# Side chains at the interface of a minibinder and a PEP-CTERM protein

The target was the PEP-CTERM protein-sorting domain-containing protein from Roseibacillus persicicus.

Target sequence: MKFNNIHKVRSLSMRTSLFLAVCSVAGTNMGEGALVSVGGDSLTSSTTVANSVTFDLDGDTNNDLLLAFFGQGNLIGRGLGTASFAGALDAGNFIVTAYDASSGFTIGPATTFGGNDSGTPSFGDFATESSPLGEWAGGEDAYFGFVFQIAGEDHYGYGRLAYNPTETPDTSSLNVSELVYESTPGTAVTVVPEPSAVLLGGLGFFGMLLRRKR

Starting binder sequence: DKEVEYIILLGKIPGQSDSYTVLLRYKDGTEQKITVIVDKLDLIIILDEKGNVIKDKDDEKEILKYIKQ

This is the structural model for those sequences.
Amino acid sequence: MKFNNIHKVRSLSMRTSLFLAVCSVAGTNMGEGALVSVGGDSLTSSTTVANSVTFDLDGDTNNDLLLAFFGQGNLIGRGLGTASFAGALDAGNFIVTAYDASSGFTIGPATTFGGNDSGTPSFGDFATESSPLGEWAGGEDAYFGFVFQIAGEDHYGYGRLAYNPTETPDTSSLNVSELVYESTPGTAVTVVPEPSAVLLGGLGFFGMLLRRKR
Amino acid sequence: DKEVEYIILLGKIPGQSDSYTVLLRYKDGTEQKITVIVDKLDLIIILDEKGNVIKDKDDEKEILKYIKQ
Repeated sequence: MKFNNIHKVRSLSMRTSLFLAVCSVAGTNMGEGALVSVGGDSLTSSTTVANSVTFDLDGDTNNDLLLAFFGQGNLIGRGLGTASFAGALDAGNFIVTAYDASSGFTIGPATTFGGNDSGTPSFGDFATESSPLGEWAGGEDAYFGFVFQIAGEDHYGYGRLAYNPTETPDTSSLNVSELVYESTPGTAVTVVPEPSAVLLGGLGFFGMLLRRKR
Repeated sequence: DKEVEYIILLGKIPGQSDSYTVLLRYKDGTEQKITVIVDKLDLIIILDEKGNVIKDKDDEKEILKYIKQ
């Protein structure tokens, strides 16, 4: 299939809104103007099919990421085409890294990637039933990182995956949200730790106290 | 809606024993290349060349039988 038309997300091409609300700020949700948001999805497990979801990150009609339940307790990801997940090899298995926003993280050129459909291994483990178990094993709500190419150039991103396994095979679930990538090729995406709202309020209050003594 | 006449195993994806490239030839003479991913429980995911998931349980069983020879 040839290239014809892509792009969907040029939502910020003009900003007629002209004011800033400068009060309490969640660092990861504010100030990330170069990120492109991609729709998330949800999935439940099944005992008779390998249920899966796919994501077309840049809207070019080619899916880039696949997430799937592979039997009971196995959750895998596969980078399609040029895409790969952030992670590391462990005993010949590619383990997808679970990042925590409260600690901050960066996905970029120094990150190790794997789990691409032409690689070895050709998928990454989020959770498995056998060691190494994967970082979502037993249930986790964390960020995964990825890279993929647009016009032959690397773009980095992340998504949030909440995995809720159950003892009943057909009721385990996952939800993907906060799925984004950096629109500038080669540029890392960084999630900084969020400042505490109490700390920000306290600093402002103390500053007001100091000025009053004058 | 199309009926599969032949299933042709083109090969395994290099370096991965659970992933296969398969050519489906339909009775109307058209063909479709697919990727088949099989887990250890023989549950499968079938992807077209754009990464769309193809869901058809009858085709899955025939494809599995051919791949498992």

All structures were computed, as was every verdict on whether a substitution strengthened, weakened or maintained binding; nothing was measured.

## The binder's strands and loops around target Phe70 and Asn63

The first mutant, P14N+L43Q, had weaker predicted binding than the starting design, which remained the baseline for comparison. Binder position 14, in a loop, made no steady contact as either proline or asparagine. Leu43, on the binder's fourth strand, had rested against target Thr48, Val49 and Ala50. Glutamine still reached the latter two and added hydrogen bonds to the backbone of target Thr47 and Gly71. These bonds may not have repaid the cost of taking a polar amide out of water, although the loss of the proline could also have contributed.

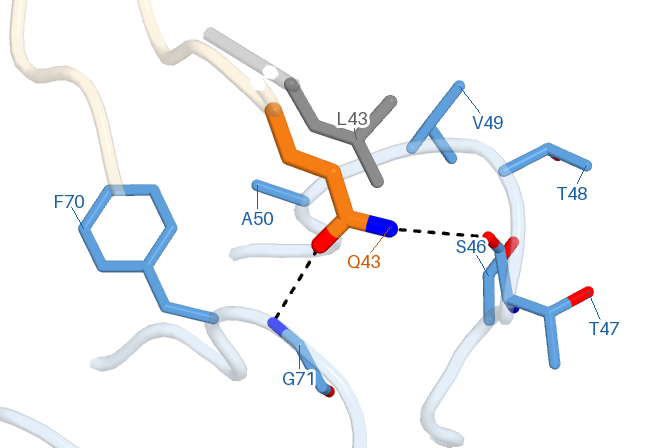
L43Q is shown with the old side chain in gray, the new one in orange and target residues, including Thr47, Val49, Ala50 and Gly71, in blue. Each close-up shows one of several predicted models, with close polar atoms joined by dashes; the text follows the consensus of the predictions, so the two can differ.

L41I was predicted to be damaging and was set aside. In this binder loop, leucine had lain against target Gly71, whereas isoleucine met target Thr47 instead. The two side chains are alike in size and hydrophobicity, so the difference probably came from shape, since isoleucine branches closer to the backbone.

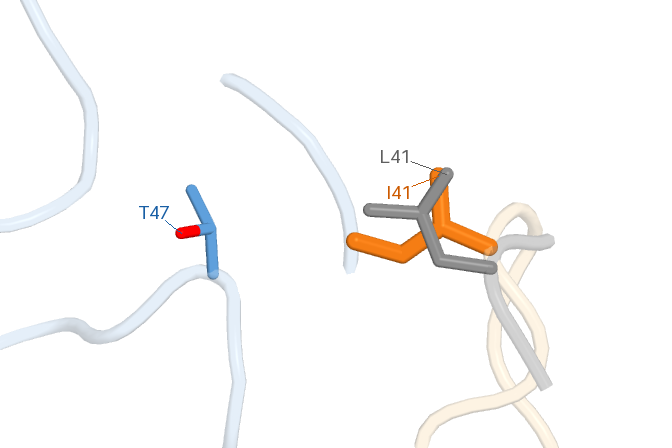
L41I is shown beside target Thr47.

With I45Q, predicted binding was much weaker. Ile45, on the binder's fourth strand, had been seated against target Ala50 and Phe70, and the mutant could not be placed reliably on the target. A methyl group and an aromatic ring offer an amide no good hydrogen-bonding partner, which suggested that this site needed a nonpolar side chain.

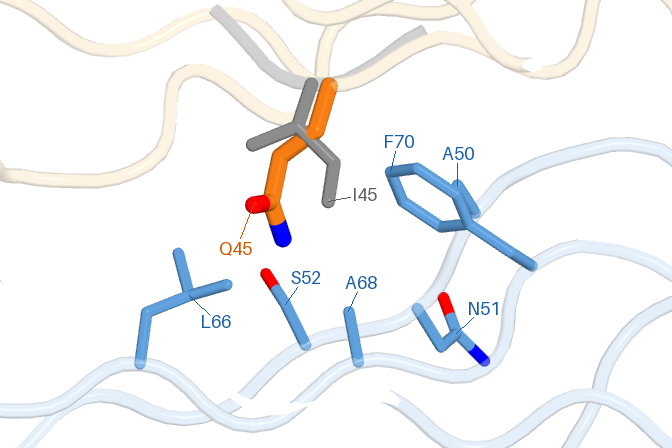
I45Q is overlaid on the baseline pose, near target Ala50, Leu66, Ala68 and Phe70.

The double mutant G15N+I37D was predicted to be severely damaging. Gly15, in a binder loop, had made no lasting contact, while Ile37 on the third strand had leaned on target Phe70 and Arg78. No trustworthy model of the new complex emerged. Aspartate might seem a natural partner for arginine, but it would also put a charge against the phenyl ring and remove hydrophobic surface. That was a plausible cause, though it was not separated from the loss of a flexible glycine.

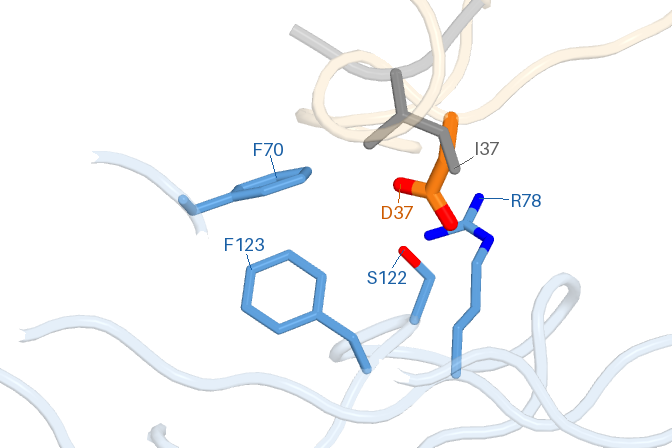
I37D is overlaid on the baseline pose, with target Phe70, Arg78, Ser122 and Phe123.

I45Y weakened predicted binding sharply. The binding arrangement became uncertain, so nothing could be said about what replaced the isoleucine's contacts with target Ala50 and Phe70. Tyrosine offers ample nonpolar surface, but it is long, flat and tipped with a hydroxyl. Taken with the glutamine result, this pointed to a preference for a compact aliphatic residue.

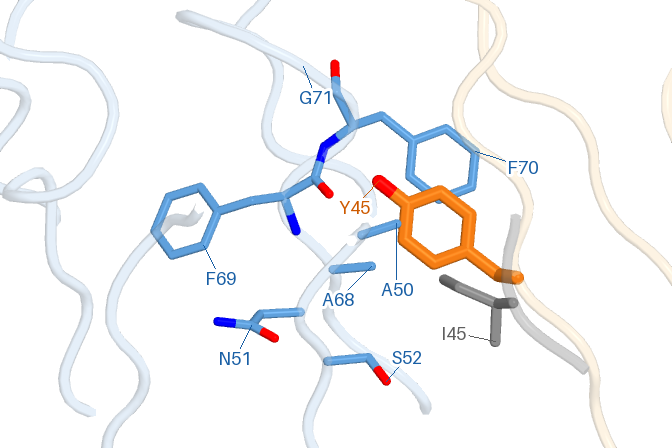
I45Y is overlaid on the baseline pose, among target residues including Ala50, Ser52, Ala68 and Phe70.

Predicted binding was weaker for K50N, and the starting design stayed as the baseline. Lys50, in the loop after the binder's fourth strand, had formed a hydrogen bond to target Thr61 and paired its backbone with that of target Asn63. The mutant gave no dependable structure of the complex. Asparagine can also donate hydrogen bonds, but it may have lacked the reach or the charge of lysine.

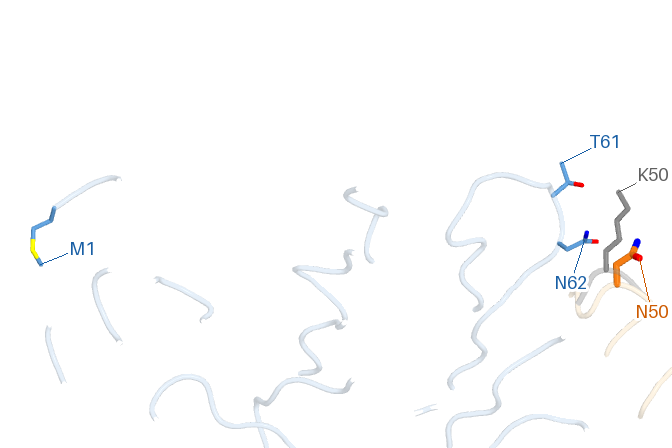
K50N is shown with target Met1, Thr61 and Asn62.

S17Y was predicted to be advantageous and became the new baseline. Serine in this binder loop had no steady partner, whereas tyrosine settled against target Phe70, Ile76 and Phe123. An aromatic ring suits such a cluster of nonpolar side chains, and the gain most likely came from covering surface that serine was too small to reach. Because the substitution was made alone, the improvement could be assigned to it.

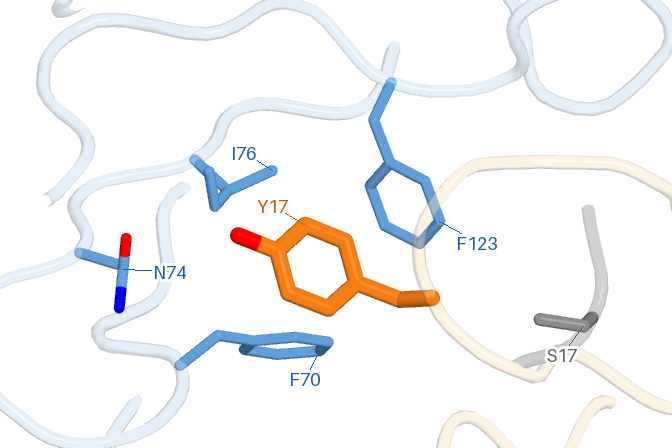
S17Y is shown with target Phe70, Asn74, Ile76 and Phe123.

L47V, made on the S17Y baseline, gave weaker predicted binding and was dropped. Leu47, on the binder's fourth strand, had only grazed target Leu66 and Leu80. The shorter valine kept just a faint contact with target Leu66, and the hydrogen bond from binder Lys50 to target Thr61 disappeared. The leucine may therefore have helped position the neighboring loop despite its light contact.

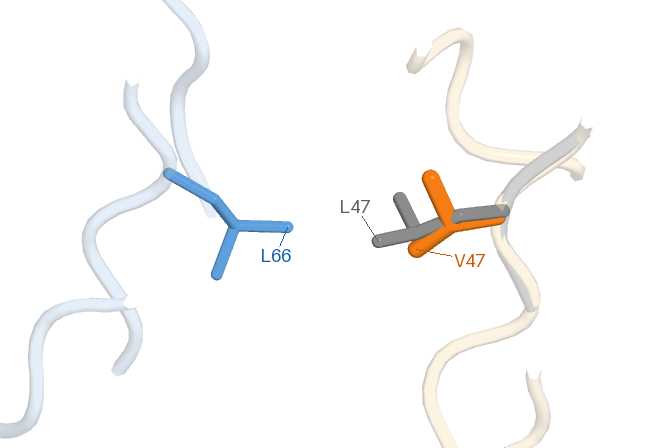
L47V is shown beside target Leu66.

## The binder's helix and the loop at positions 50 to 52

For D59L, predicted binding was stronger, and the baseline became S17Y+D59L. Neither aspartate nor leucine at this position in the binder's helix touched the target consistently, so direct contacts did not explain the gain. The binder did shift on the target. Leucine favors helices more than aspartate does and carries no charge, either of which might have acted indirectly.

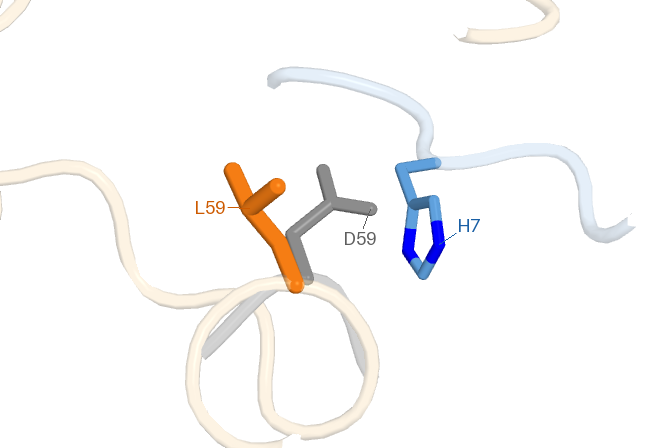
D59L is shown with target His7.

G51L was predicted to be highly damaging. The backbone of binder Gly51 had made a hydrogen bond to target Asn63, and with leucine there the complex could not be modelled with confidence. Glycine can adopt backbone angles that are costly for other residues, and it fits where a side chain would not. Leucine may have distorted the loop or crowded the target.

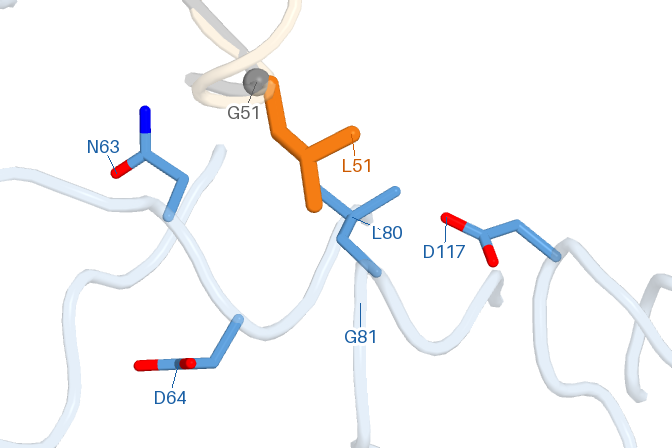
G51L is overlaid on the baseline pose, near target Asn63, Leu80 and Asp117.

Y66I+Q69E was predicted to be tolerated, with binding about unchanged, and was not carried forward. Neither Tyr66 in the binder's helix nor Gln69 at its tail had held a steady contact. In the mutant, Ile66 lay against target His7 and Glu69 brushed the same residue. The binder also moved, so that its Lys2 and Val4 formed backbone hydrogen bonds with target Met14 and Leu12, respectively, and Val4 rested on that leucine. A more extensive modelled interface thus did not guarantee a better outcome.

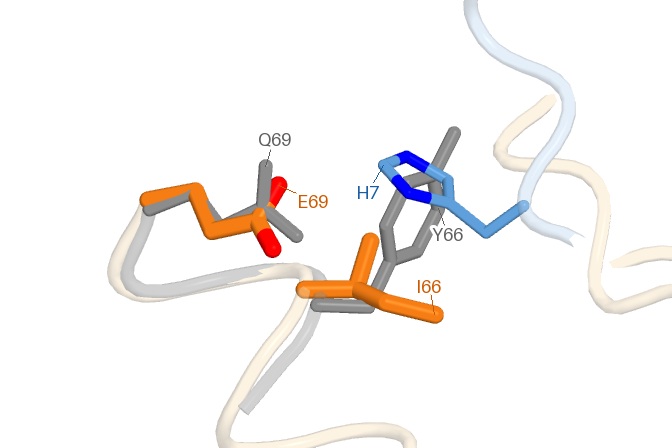
Y66I+Q69E is shown with target His7.

L43V+K50Y had far weaker predicted binding. In the baseline, binder Leu43 had covered the target stretch from Thr47 to Ala50, and binder Lys50 had bonded to target Thr61 and Asn63. The mutant's placement was too uncertain to describe new contacts. Valine shortened one side chain and tyrosine replaced the other's flexible amine with a ring, so either or both could have been responsible.

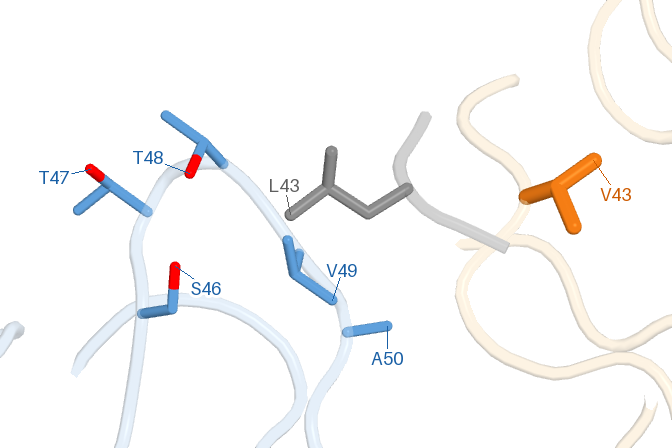
L43V is overlaid on the baseline pose, alongside target Ser46 through Ala50.

K50M on its own was predicted to be very damaging. It yielded no reliable complex in which to follow the former bonds to target Thr61 and Asn63. Methionine approximates the length and flexibility of lysine but lacks its charged amine. Since asparagine and tyrosine lack that group too, a role for the amine was consistent with every mutant at binder position 50.

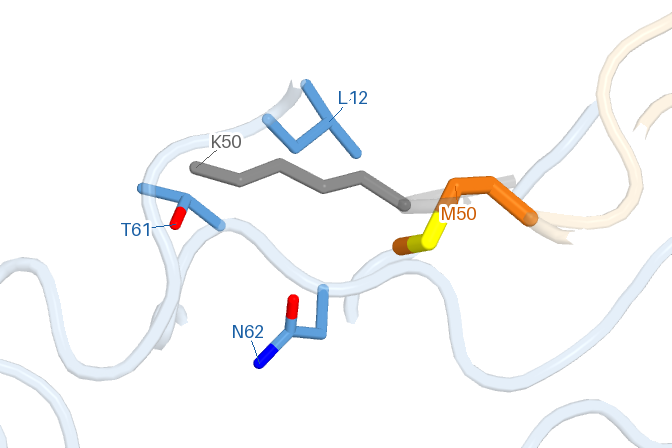
K50M is shown with target Leu12, Thr61 and Asn62.

E62H left predicted binding essentially the same, and the baseline remained S17Y+D59L. Although the binder shifted, neither glutamate nor histidine at this helix position engaged the target steadily, which may be why the exchange mattered so little.

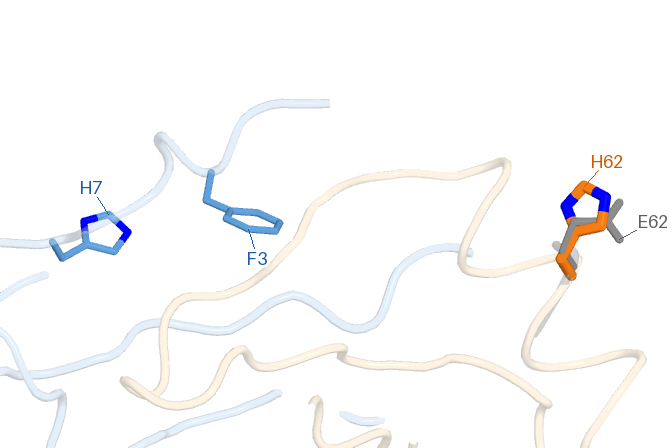
E62H is shown with target Phe3 and His7.

## The binder's sheet and the loop at position 41

Predicted binding was weaker with I44F, which was not kept. Both isoleucine and phenylalanine, on the binder's fourth strand, made only glancing contact with target Ala50, so the contacts offered no explanation. The binder changed position, perhaps because the larger ring disturbed its own packing between the interface residues Leu43 and Ile45.

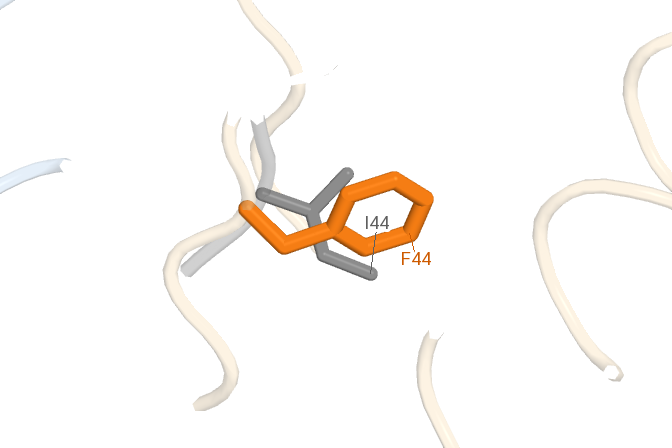
I44F is shown with the old binder overlaid on the new pose and no target residue near enough to draw.

L9F+L41K was predicted to be advantageous, and both substitutions joined the baseline. Leu9, on the binder's first strand, had made no persistent contact. Phe9 lay against target Asn5 and His7, and its backbone hydrogen-bonded to that asparagine. Binder position 41, now lysine, gave up its contact with target Gly71 and found no steady replacement. The binder shifted, again pairing the backbones of its Lys2 and Val4 with target Met14 and Leu12 and setting Val4 against the leucine.

The phenyl ring may have helped align the first strand with the target's N-terminal segment. However, the Lys2 and Val4 contacts had also appeared in Y66I+Q69E without benefit, and neither new substitution was tested alone, so the credit belonged to the pair.

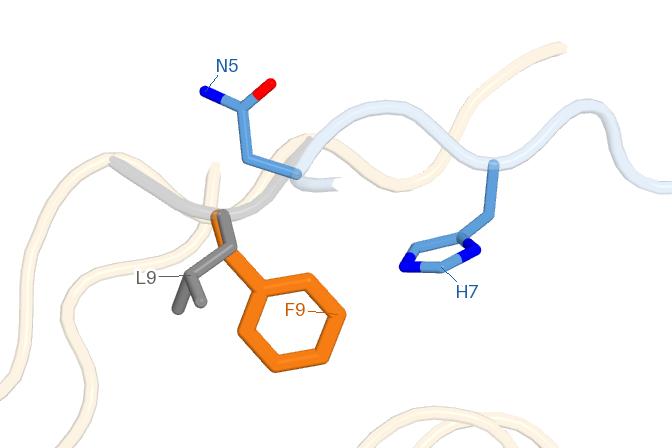
L9F is shown with target Asn5 and His7.

## The interface as a whole

The best design of the series was L9F+S17Y+L41K+D59L. Its predicted binding was far stronger than that of the starting design, and its interface was modelled with confidence.

Final binder sequence: DKEVEYIIFLGKIPGQYDSYTVLLRYKDGTEQKITVIVDKKDLIIILDEKGNVIKDKDLEKEILKYIKQ

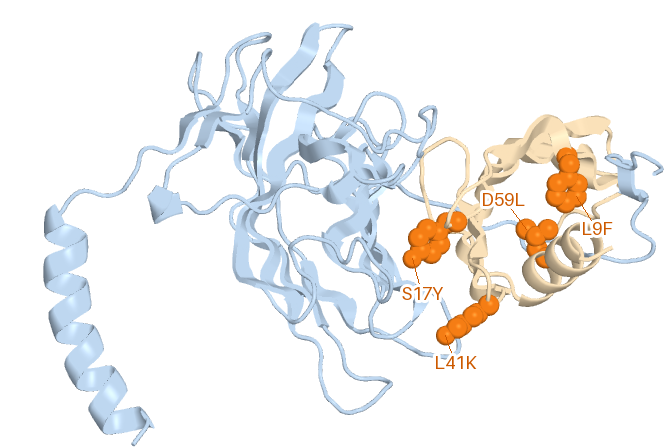
The whole final complex is shown with the target in pale blue, the binder in pale orange and the side chains that differ from the start as orange spheres.

The predictions favored nonpolar cover for target Phe70 and its surroundings. In the final model, binder Tyr17, Ile37, Asp39, Leu43 and Ile45 all met that ring, and binder Ser19 hydrogen-bonded to target Arg78 nearby. The clearest preferences in the binder were an aromatic ring at position 17, reaching target Ile76 and Phe123, and a compact aliphatic side chain at 45. Leucine was preferred to valine at 47. Keeping isoleucine at 37 and leucine at 43 was also favored, though that evidence came from double mutants.

Beside target Asn63, the predictions favored an unchanged binder loop of Lys50, Gly51 and Asn52, each of which hydrogen-bonded to that residue. Lysine outperformed every replacement tried, but its bond to target Thr61 was absent from the final model, so that bond may not have been the whole reason.

Along the target's Asn5 to Arg15, the best model paired backbone with backbone using the binder's N-terminal residues and first strand, with Phe9 against target Asn5 and His7. The binder's helix also met this segment, and its Leu59 now lay against target Leu12 and Met14, a fitting place for a hydrophobic residue. Binder positions 62, 66 and 69 accepted the changes tried, although those were made before this final arrangement.

The predictions argued against polar or bulky aromatic residues at binder position 45, the loss of lysine at 50, a large side chain at 51, isoleucine at 41, phenylalanine at 44 and, less certainly, a negative charge at 37. They favored a binder that extended its nonpolar contact around target Phe70 while preserving the backbone hydrogen bonds elsewhere in the interface.